Minibinder design against a DUF4145 domain-containing protein from Hyphomicrobiales

A loop phenylalanine is the landmark of this site on the target, a DUF4145 domain-containing protein from Hyphomicrobiales. Three side chains of the starting 71-residue minibinder gather around its ring. Every structure and outcome here comes from prediction, with nothing measured at the bench.

Target sequence: MYPIRIGFDQALERIESLLRNGHDAEALVTSMFTLEKLIKRSLRKAIVARGFTREQADTILGRDGFDSLKEKWPVFERQHRTLQEILDQNWQQIPEAKKMRNNLVHGIKVYDLEDCRTKASAVLAALRTLHAYVMQDYGSDPWNTQPRPKAQLQWVL

Starting binder: DDDDDDDDDSSALSLLSRLSKSFKKKLAKIFEENPDLIFDIFADLFPGMSAAEKREQYEKIEKFFLRALRQ

The two are predicted to dock like this:
């Protein structure tokens, strides 16, 4: 476990390492939390870019889970696209992956490791697609909490 | 505006109609206190419209959220 925030590529490598080592349930759980984090950080950036204060963005986002973030995404996203529109084919497994992660975290179900591996791999593909989209659309990486010098100026201008 | 049925769809109103009641109310409260934010969110959904045409669209959005505040 990394004690400090890690870069996006390192976060993906962490998931890939779990899969390579046969920790498929952990990979699924980690991948879904990673996807939610990416969605929430991207959405927060989008809300502030629309002119909201940080306090208003926190109020809007609250302690939202995946379904609430999904609903809010097209309101603030720069072109008002849904997550489904952005992820396209990569969206297909996400609703079930979320359900499986929630059941695993609550300890109420067990799943075949192959099912976990399949869903974690699908979430990895979604992570790559969404991150590339946000990087292209906003010109900066939403994953890090510390802004890079000048990275924010491209989409502000 | 004769939006009987063959008028151009407002992409903003189409987007907003799909939102849950609780999220609509949350937005409506923020917009009531900060009306300029409606413009900031939805300005890019009205490319090519004049200032007067945009104002008409924002009035429709304001009415939508006023209804959401009532319930």
């Amino acid at each position: 476990m990394y004690p400090i925030r890690i870069g996006f590529d390192q976060a993906l490598e962490r998931i890939e390492s779990l899969l390579r080592n046969g920790h498929d349930a952990e990979a699924l759980v980690t991948s879904m939390f990673t996807l939610e984090k990416l969605i929430k950080r991207s959405l927060r950036k989008a809300i502030v870019a629309r002119g909201f204060t940080r306090e208003q963005a926190d109020t809007i986002l609250g302690r939202d889970g995946f379904d609430s973030l999904k609903e809010k995404w097209p309101v603030f996203e720069r072109q008002h696209r849904t997550l489904q529109e952005i992820l396209d084919q990569n969206w297909q497994q996400i609703p079930e992956a979320k359900k499986m992660r929630n059941n695993l975290v609550h300890g109420i179900k067990v799943y075949d490791l192959e099912d976990c591996r399949t869903k974690a791999s699908a979430v990895l593909a979604a992570l790559r697609t969404l991150h590339a989209y946000v990087m292209q659309d906003y010109g900066s990486d939403p994953w890090n909490t510390q802004p890079r010098p000048k990275a924010q100026l491209q989409w502000v201008l | 505006d004769d939006d009987d049925d063959d008028d151009d769809d407002s992409s903003a109103l189409s987007l907003l109609s799909r939102l849950s009641k609780s999220f609509k109310k949350k937005l409506a409260k923020i917009f009531e206190e900060n009306p300029d934010l409606i413009f900031d969110i939805f300005a890019d959904l009205f490319p090519g419209m004049s200032a007067a045409e945009k104002r008409e669209q924002y009035e429709k959005i304001e009415k939508f959220f006023l209804r959401a505040l009532r319930q």

That phenylalanine is target F52, met by binder I30, L37 and I41. Binder L15, L19 and F23 cover a second patch, formed by target E71, K72, P74, V75 and F76, while binder D44 makes a salt bridge with target R50. Edits always refer to the binder, and each trial is compared with the template, the best design so far.

1. F23Y is disfavored by the calculation. In helix 2, F23 lies against target E71, K72, V75 and F76. The tyrosine instead hydrogen-bonds to target D64, K72 and the backbone of I60 and L61, keeping only K72 of its old partners. The hydroxyl seems to draw the ring toward polar groups, and the new bonds apparently do not repay the lost nonpolar packing.

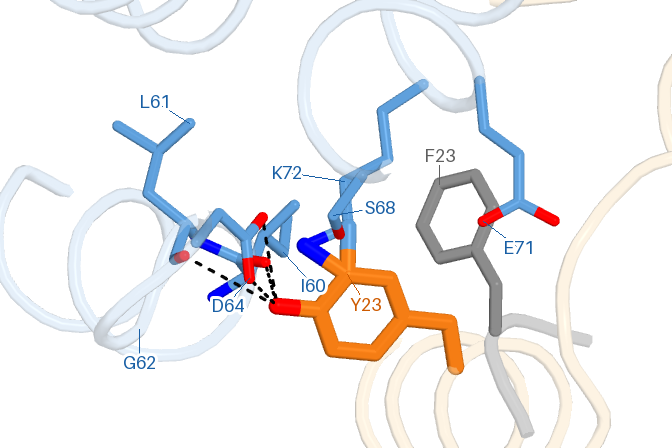
F23Y near target I60, L61, D64 and K72, with the old side chain in gray, the new one in orange and target residues in blue. The close-ups each come from a single predicted structure, whose polar contacts are dashed; the text follows the consensus of the predictions, so the two can differ.

2. Together, I30L and L37F are disfavored. Position 30, in helix 2, keeps target F52 and I60 but loses Q56. Position 37, in helix 3, keeps F52 and trades G51 for Q56. A ring may fit less closely than leucine beside the glycine, though either edit could be responsible.

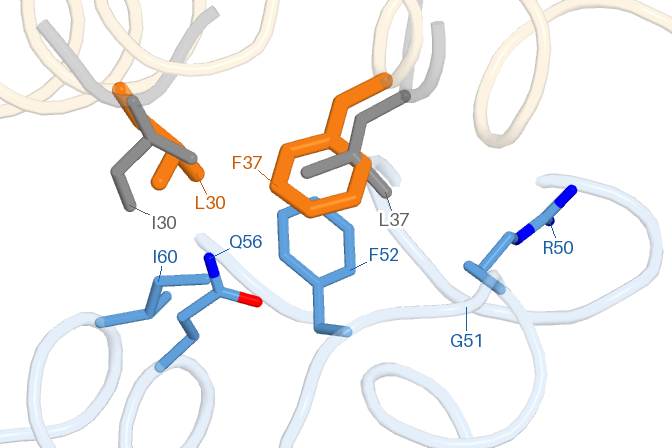
I30L and L37F with target G51, F52, Q56 and I60.

3. The calculation strongly disfavors L27M with L37V, and the binder can no longer be placed with confidence. In the template, L27 only grazes target V75 and F76, while L37 rests on G51 and F52. A shorter valine might not reach that loop, but the methionine's part is unknown.

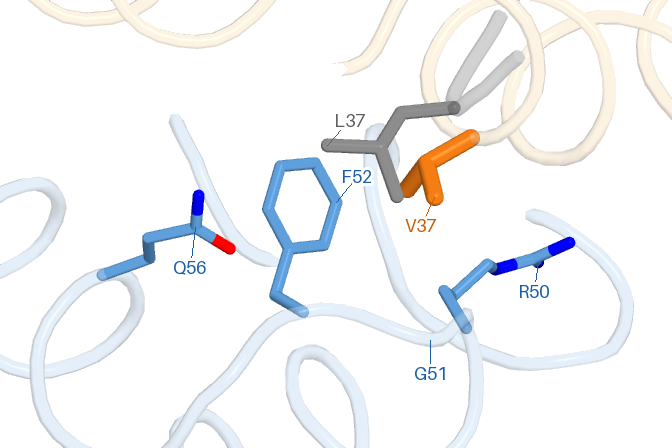
L37V with target R50, G51, F52 and Q56.

4. L37R with F42Y is also strongly disfavored, leaving no reliable model of the complex. F42, in helix 3, has only marginal contact with target H80. The arginine is the likelier cause, since it brings charge to a nonpolar contact near target R50, but the edits are not tested apart.

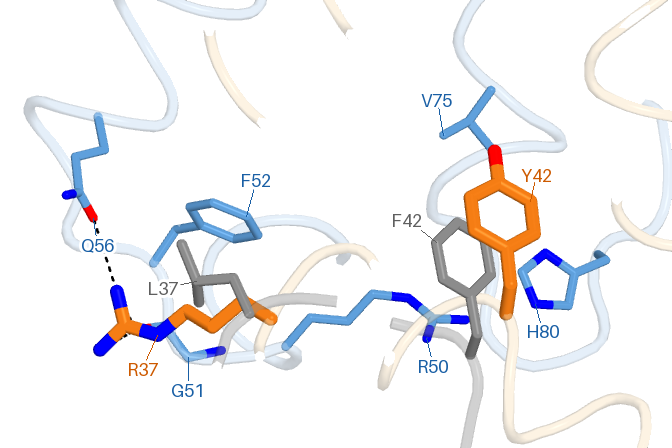
L37R and F42Y with target R50, G51, F52 and H80.

5. D40R is favored by the calculation and enters the template. The aspartate in helix 3 hardly reaches target R50 and G51. The arginine lies along R50, hydrogen-bonds to its backbone and extends to Q154 and L157 near the target's C-terminus. The binder's own backbone at this position also bonds to R50. Length and hydrogen-bond donors appear to matter more here than having a charge opposite to R50.

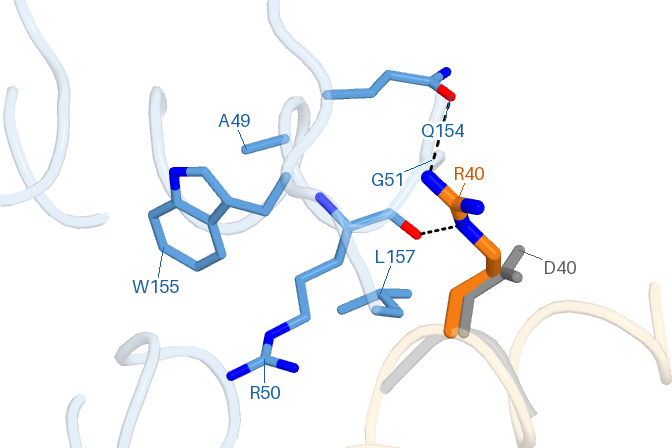
D40R with target R50, G51, Q154 and L157.

6. The pair L15V and L45E is disfavored. In helix 1, position 15 shifts from target P74 to V75, and binder F23 loses touch with target E71. At the far side of the site, E45 still packs on target H80 and adds a hydrogen bond to it. The shorter valine may loosen the first patch, or the carboxylate may cost more to shield from water than its bond returns.

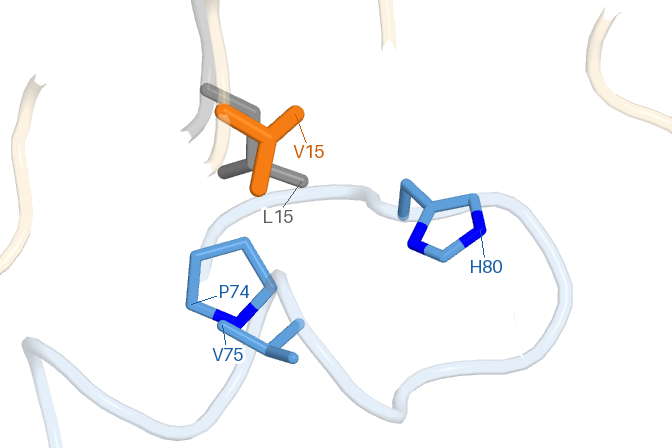
L15V with target P74, V75 and H80.

7. L19M combined with F42H is disfavored. Position 19, in the loop after helix 1, touches target V75 as either leucine or methionine, and neither residue at 42 has a lasting target contact. The contacts leave this result unexplained.

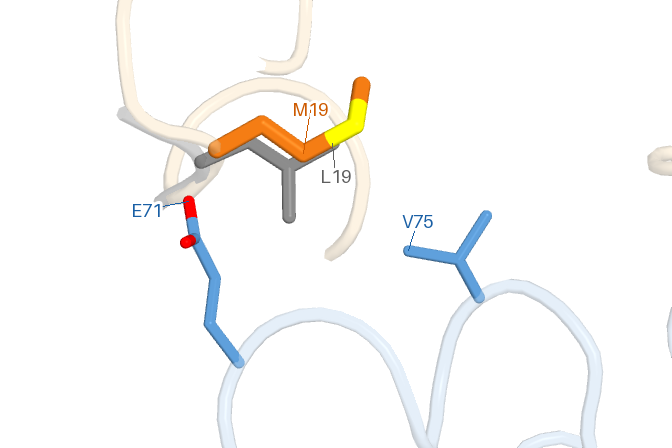
L19M with target E71 and V75.

8. F23Y with L37M is heavily disfavored by the calculation, and the binding pose becomes uncertain. The pair alters both nonpolar patches at once, at target V75 and F76 and at G51 and F52. The tyrosine is already unfavorable alone in trial 1, and a more flexible side chain at 37 may compound the problem.

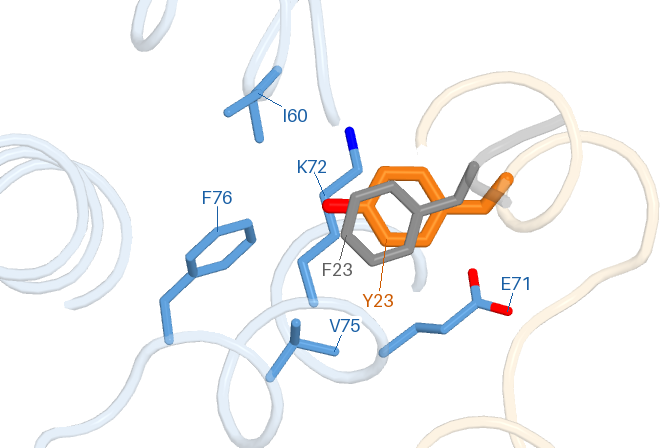
F23Y with target E71, K72, V75 and F76.

9. The calculation favors L45F with A68V, and both join D40R in the template. F45 packs on target H80 as the leucine does, perhaps offering the histidine ring a broader, flatter partner. Position 68, in helix 4, stays clear of the target, so any effect there is presumably through the binder's fold. Neither edit can take sole credit.

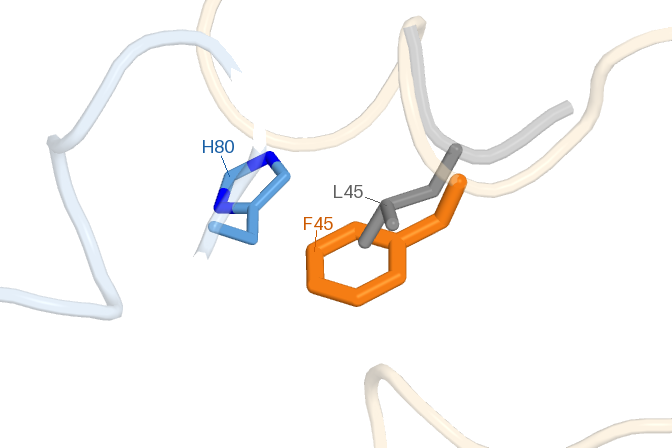
L45F with target H80.

10. D36A makes no appreciable difference and is not kept. Neither side chain at this helix 3 position holds a contact with the target, which suggests that the interface has no need of the charge.

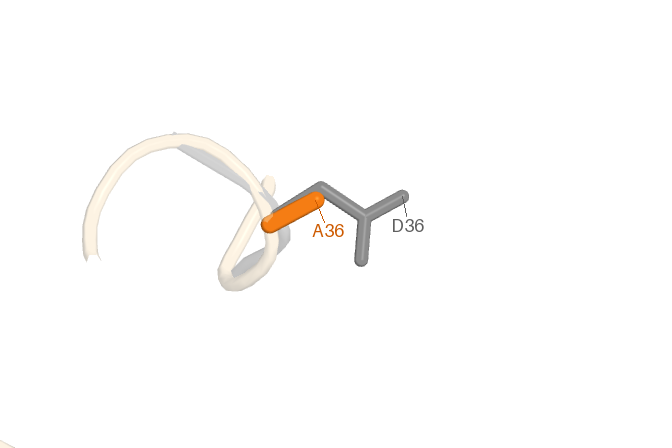
D36A, with no target residue near enough to be drawn.

11. I30Y comes out level with the template, which keeps its isoleucine. The tyrosine meets the same target residues, F52, Q56 and I60. Elsewhere, binder K26 gains packing on target I60 and binder I41 on R50, while F23 loses E71. There seems to be room for a ring at 30, but no net benefit.

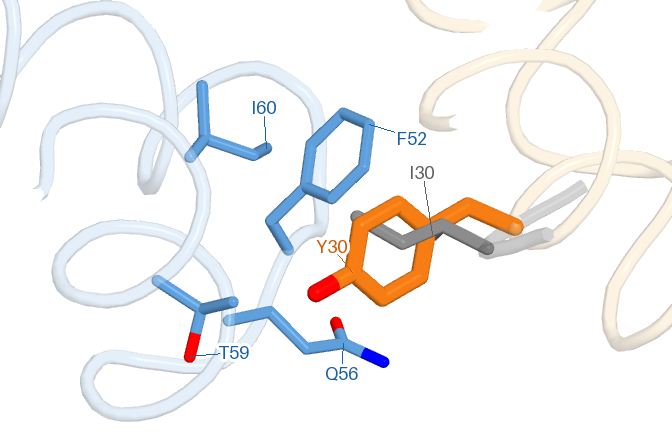
I30Y with target F52, Q56, T59 and I60.

12. L15V with F23Y is strongly disfavored and yields no trustworthy pose. In the current template, L15 covers target P74 and V75, and F23 also leans on V75. Shortening one side chain while making the other more polar plausibly undermines their shared patch.

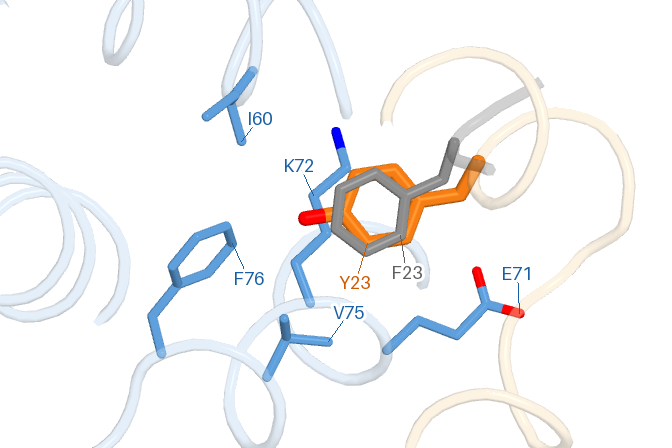
F23Y with target E71, K72, V75 and F76.

13. L19I is neither favored nor disfavored, so the leucine stays. L19 now touches target E71 and V75, whereas isoleucine touches only E71. The V75 contact from this position appears dispensable, perhaps because binder L15 and F23 also cover that residue.

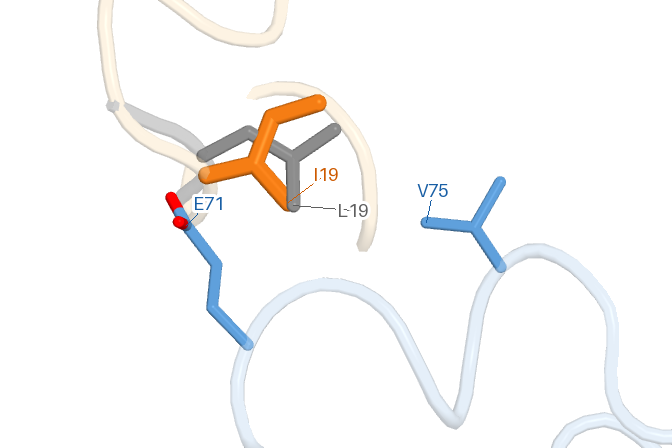
L19I with target E71 and V75.

14. R18E with L19V is disfavored by a wide margin. The valine keeps target E71 and loses V75, as isoleucine does without penalty in trial 13, so that loss alone is a poor explanation. Position 18, in helix 1, only brushes E71 before and after, but the edit replaces a positive charge with a negative one near that glutamate. Repulsion is a reasonable guess, although valine's smaller size may contribute.

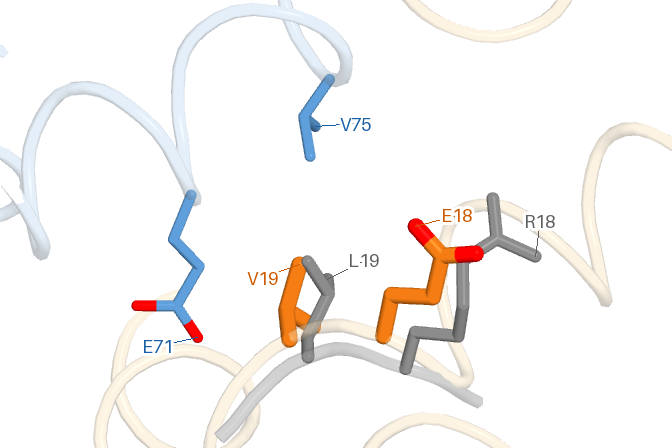
R18E and L19V with target E71 and V75.

15. I41V is favored by the calculation and is carried into the template. Both residues hydrogen-bond through their backbone to target R50 and H80 and pack on F52. The valine gives up F76 and packs on R50. Removing one carbon may let helix 3 settle more comfortably against this part of the site.

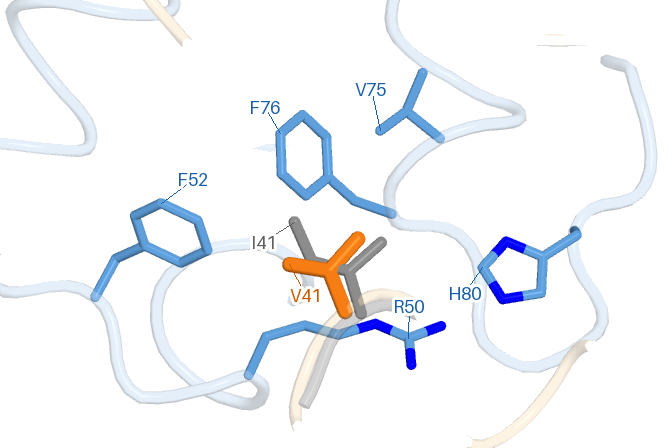
I41V with target R50, F52, F76 and H80.

16. The calculation strongly disfavors F45L with F65A. The restored leucine still packs on target H80, and position 65, in helix 4, has no stable target contact in either form, so the contacts do not account for the drop. Losing the large F65 side chain may weaken the binder's core, and losing the ring at 45 may add to the cost.

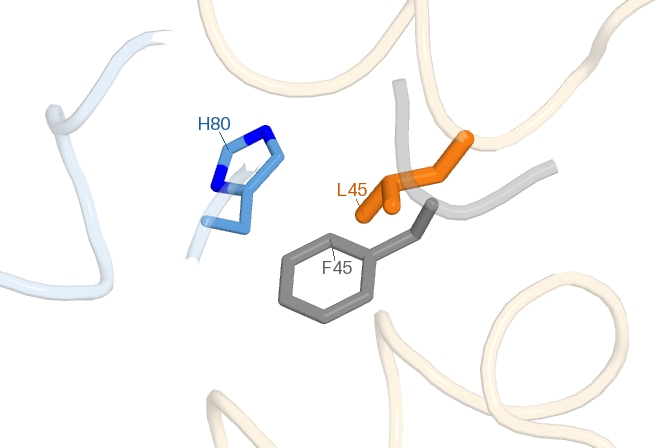
F45L with target H80.

The best design overall is the template from trial 15, carrying D40R, I41V, L45F and A68V. The calculation favors it strongly over the start, and its interface is predicted with confidence.

Final binder: DDDDDDDDDSSALSLLSRLSKSFKKKLAKIFEENPDLIFRVFADFFPGMSAAEKREQYEKIEKFFLRVLRQ

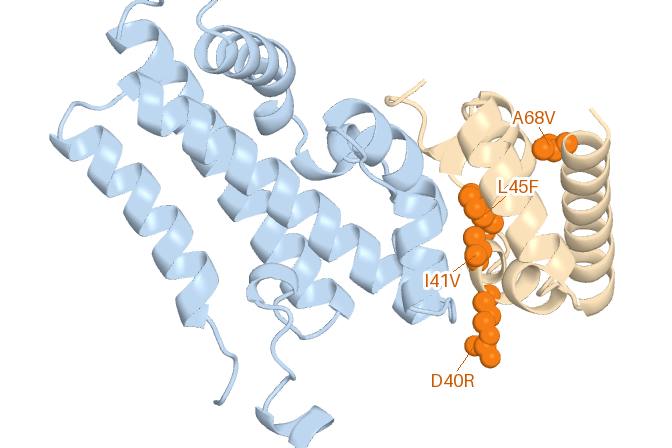
The final complex, with the target in pale blue, the binder in pale orange and side chains that differ from the start as orange spheres.

For this target, the predictions favor a binder that covers two nonpolar patches. On the patch around target V75, they favor phenylalanine at binder position 23, supported by leucine at 15 and leucine or isoleucine at 19, with binder S20 hydrogen-bonding to target E71. Around target F52, position 30 accepts isoleucine or tyrosine, and binder F31 adds packing. Leucine is the safest choice at 37, although its replacements are only tested alongside other edits.

Along target R50 and H80, the predictions favor arginine at binder position 40 and a compact valine at 41, both bonding to the target through their backbone. Binder D44 keeps its salt bridge with R50. Phenylalanine at 45 faces H80, and is favored in combination with valine at 68.

The clearest thing to avoid is tyrosine at 23, which is disfavored in every trial that includes it. Paired edits also argue, less firmly, against valine at 15, glutamate at 18 or 45, and removing the bulk of binder F65. Extra hydrogen bonds do not by themselves improve predicted binding here, particularly when they come at the expense of nonpolar packing.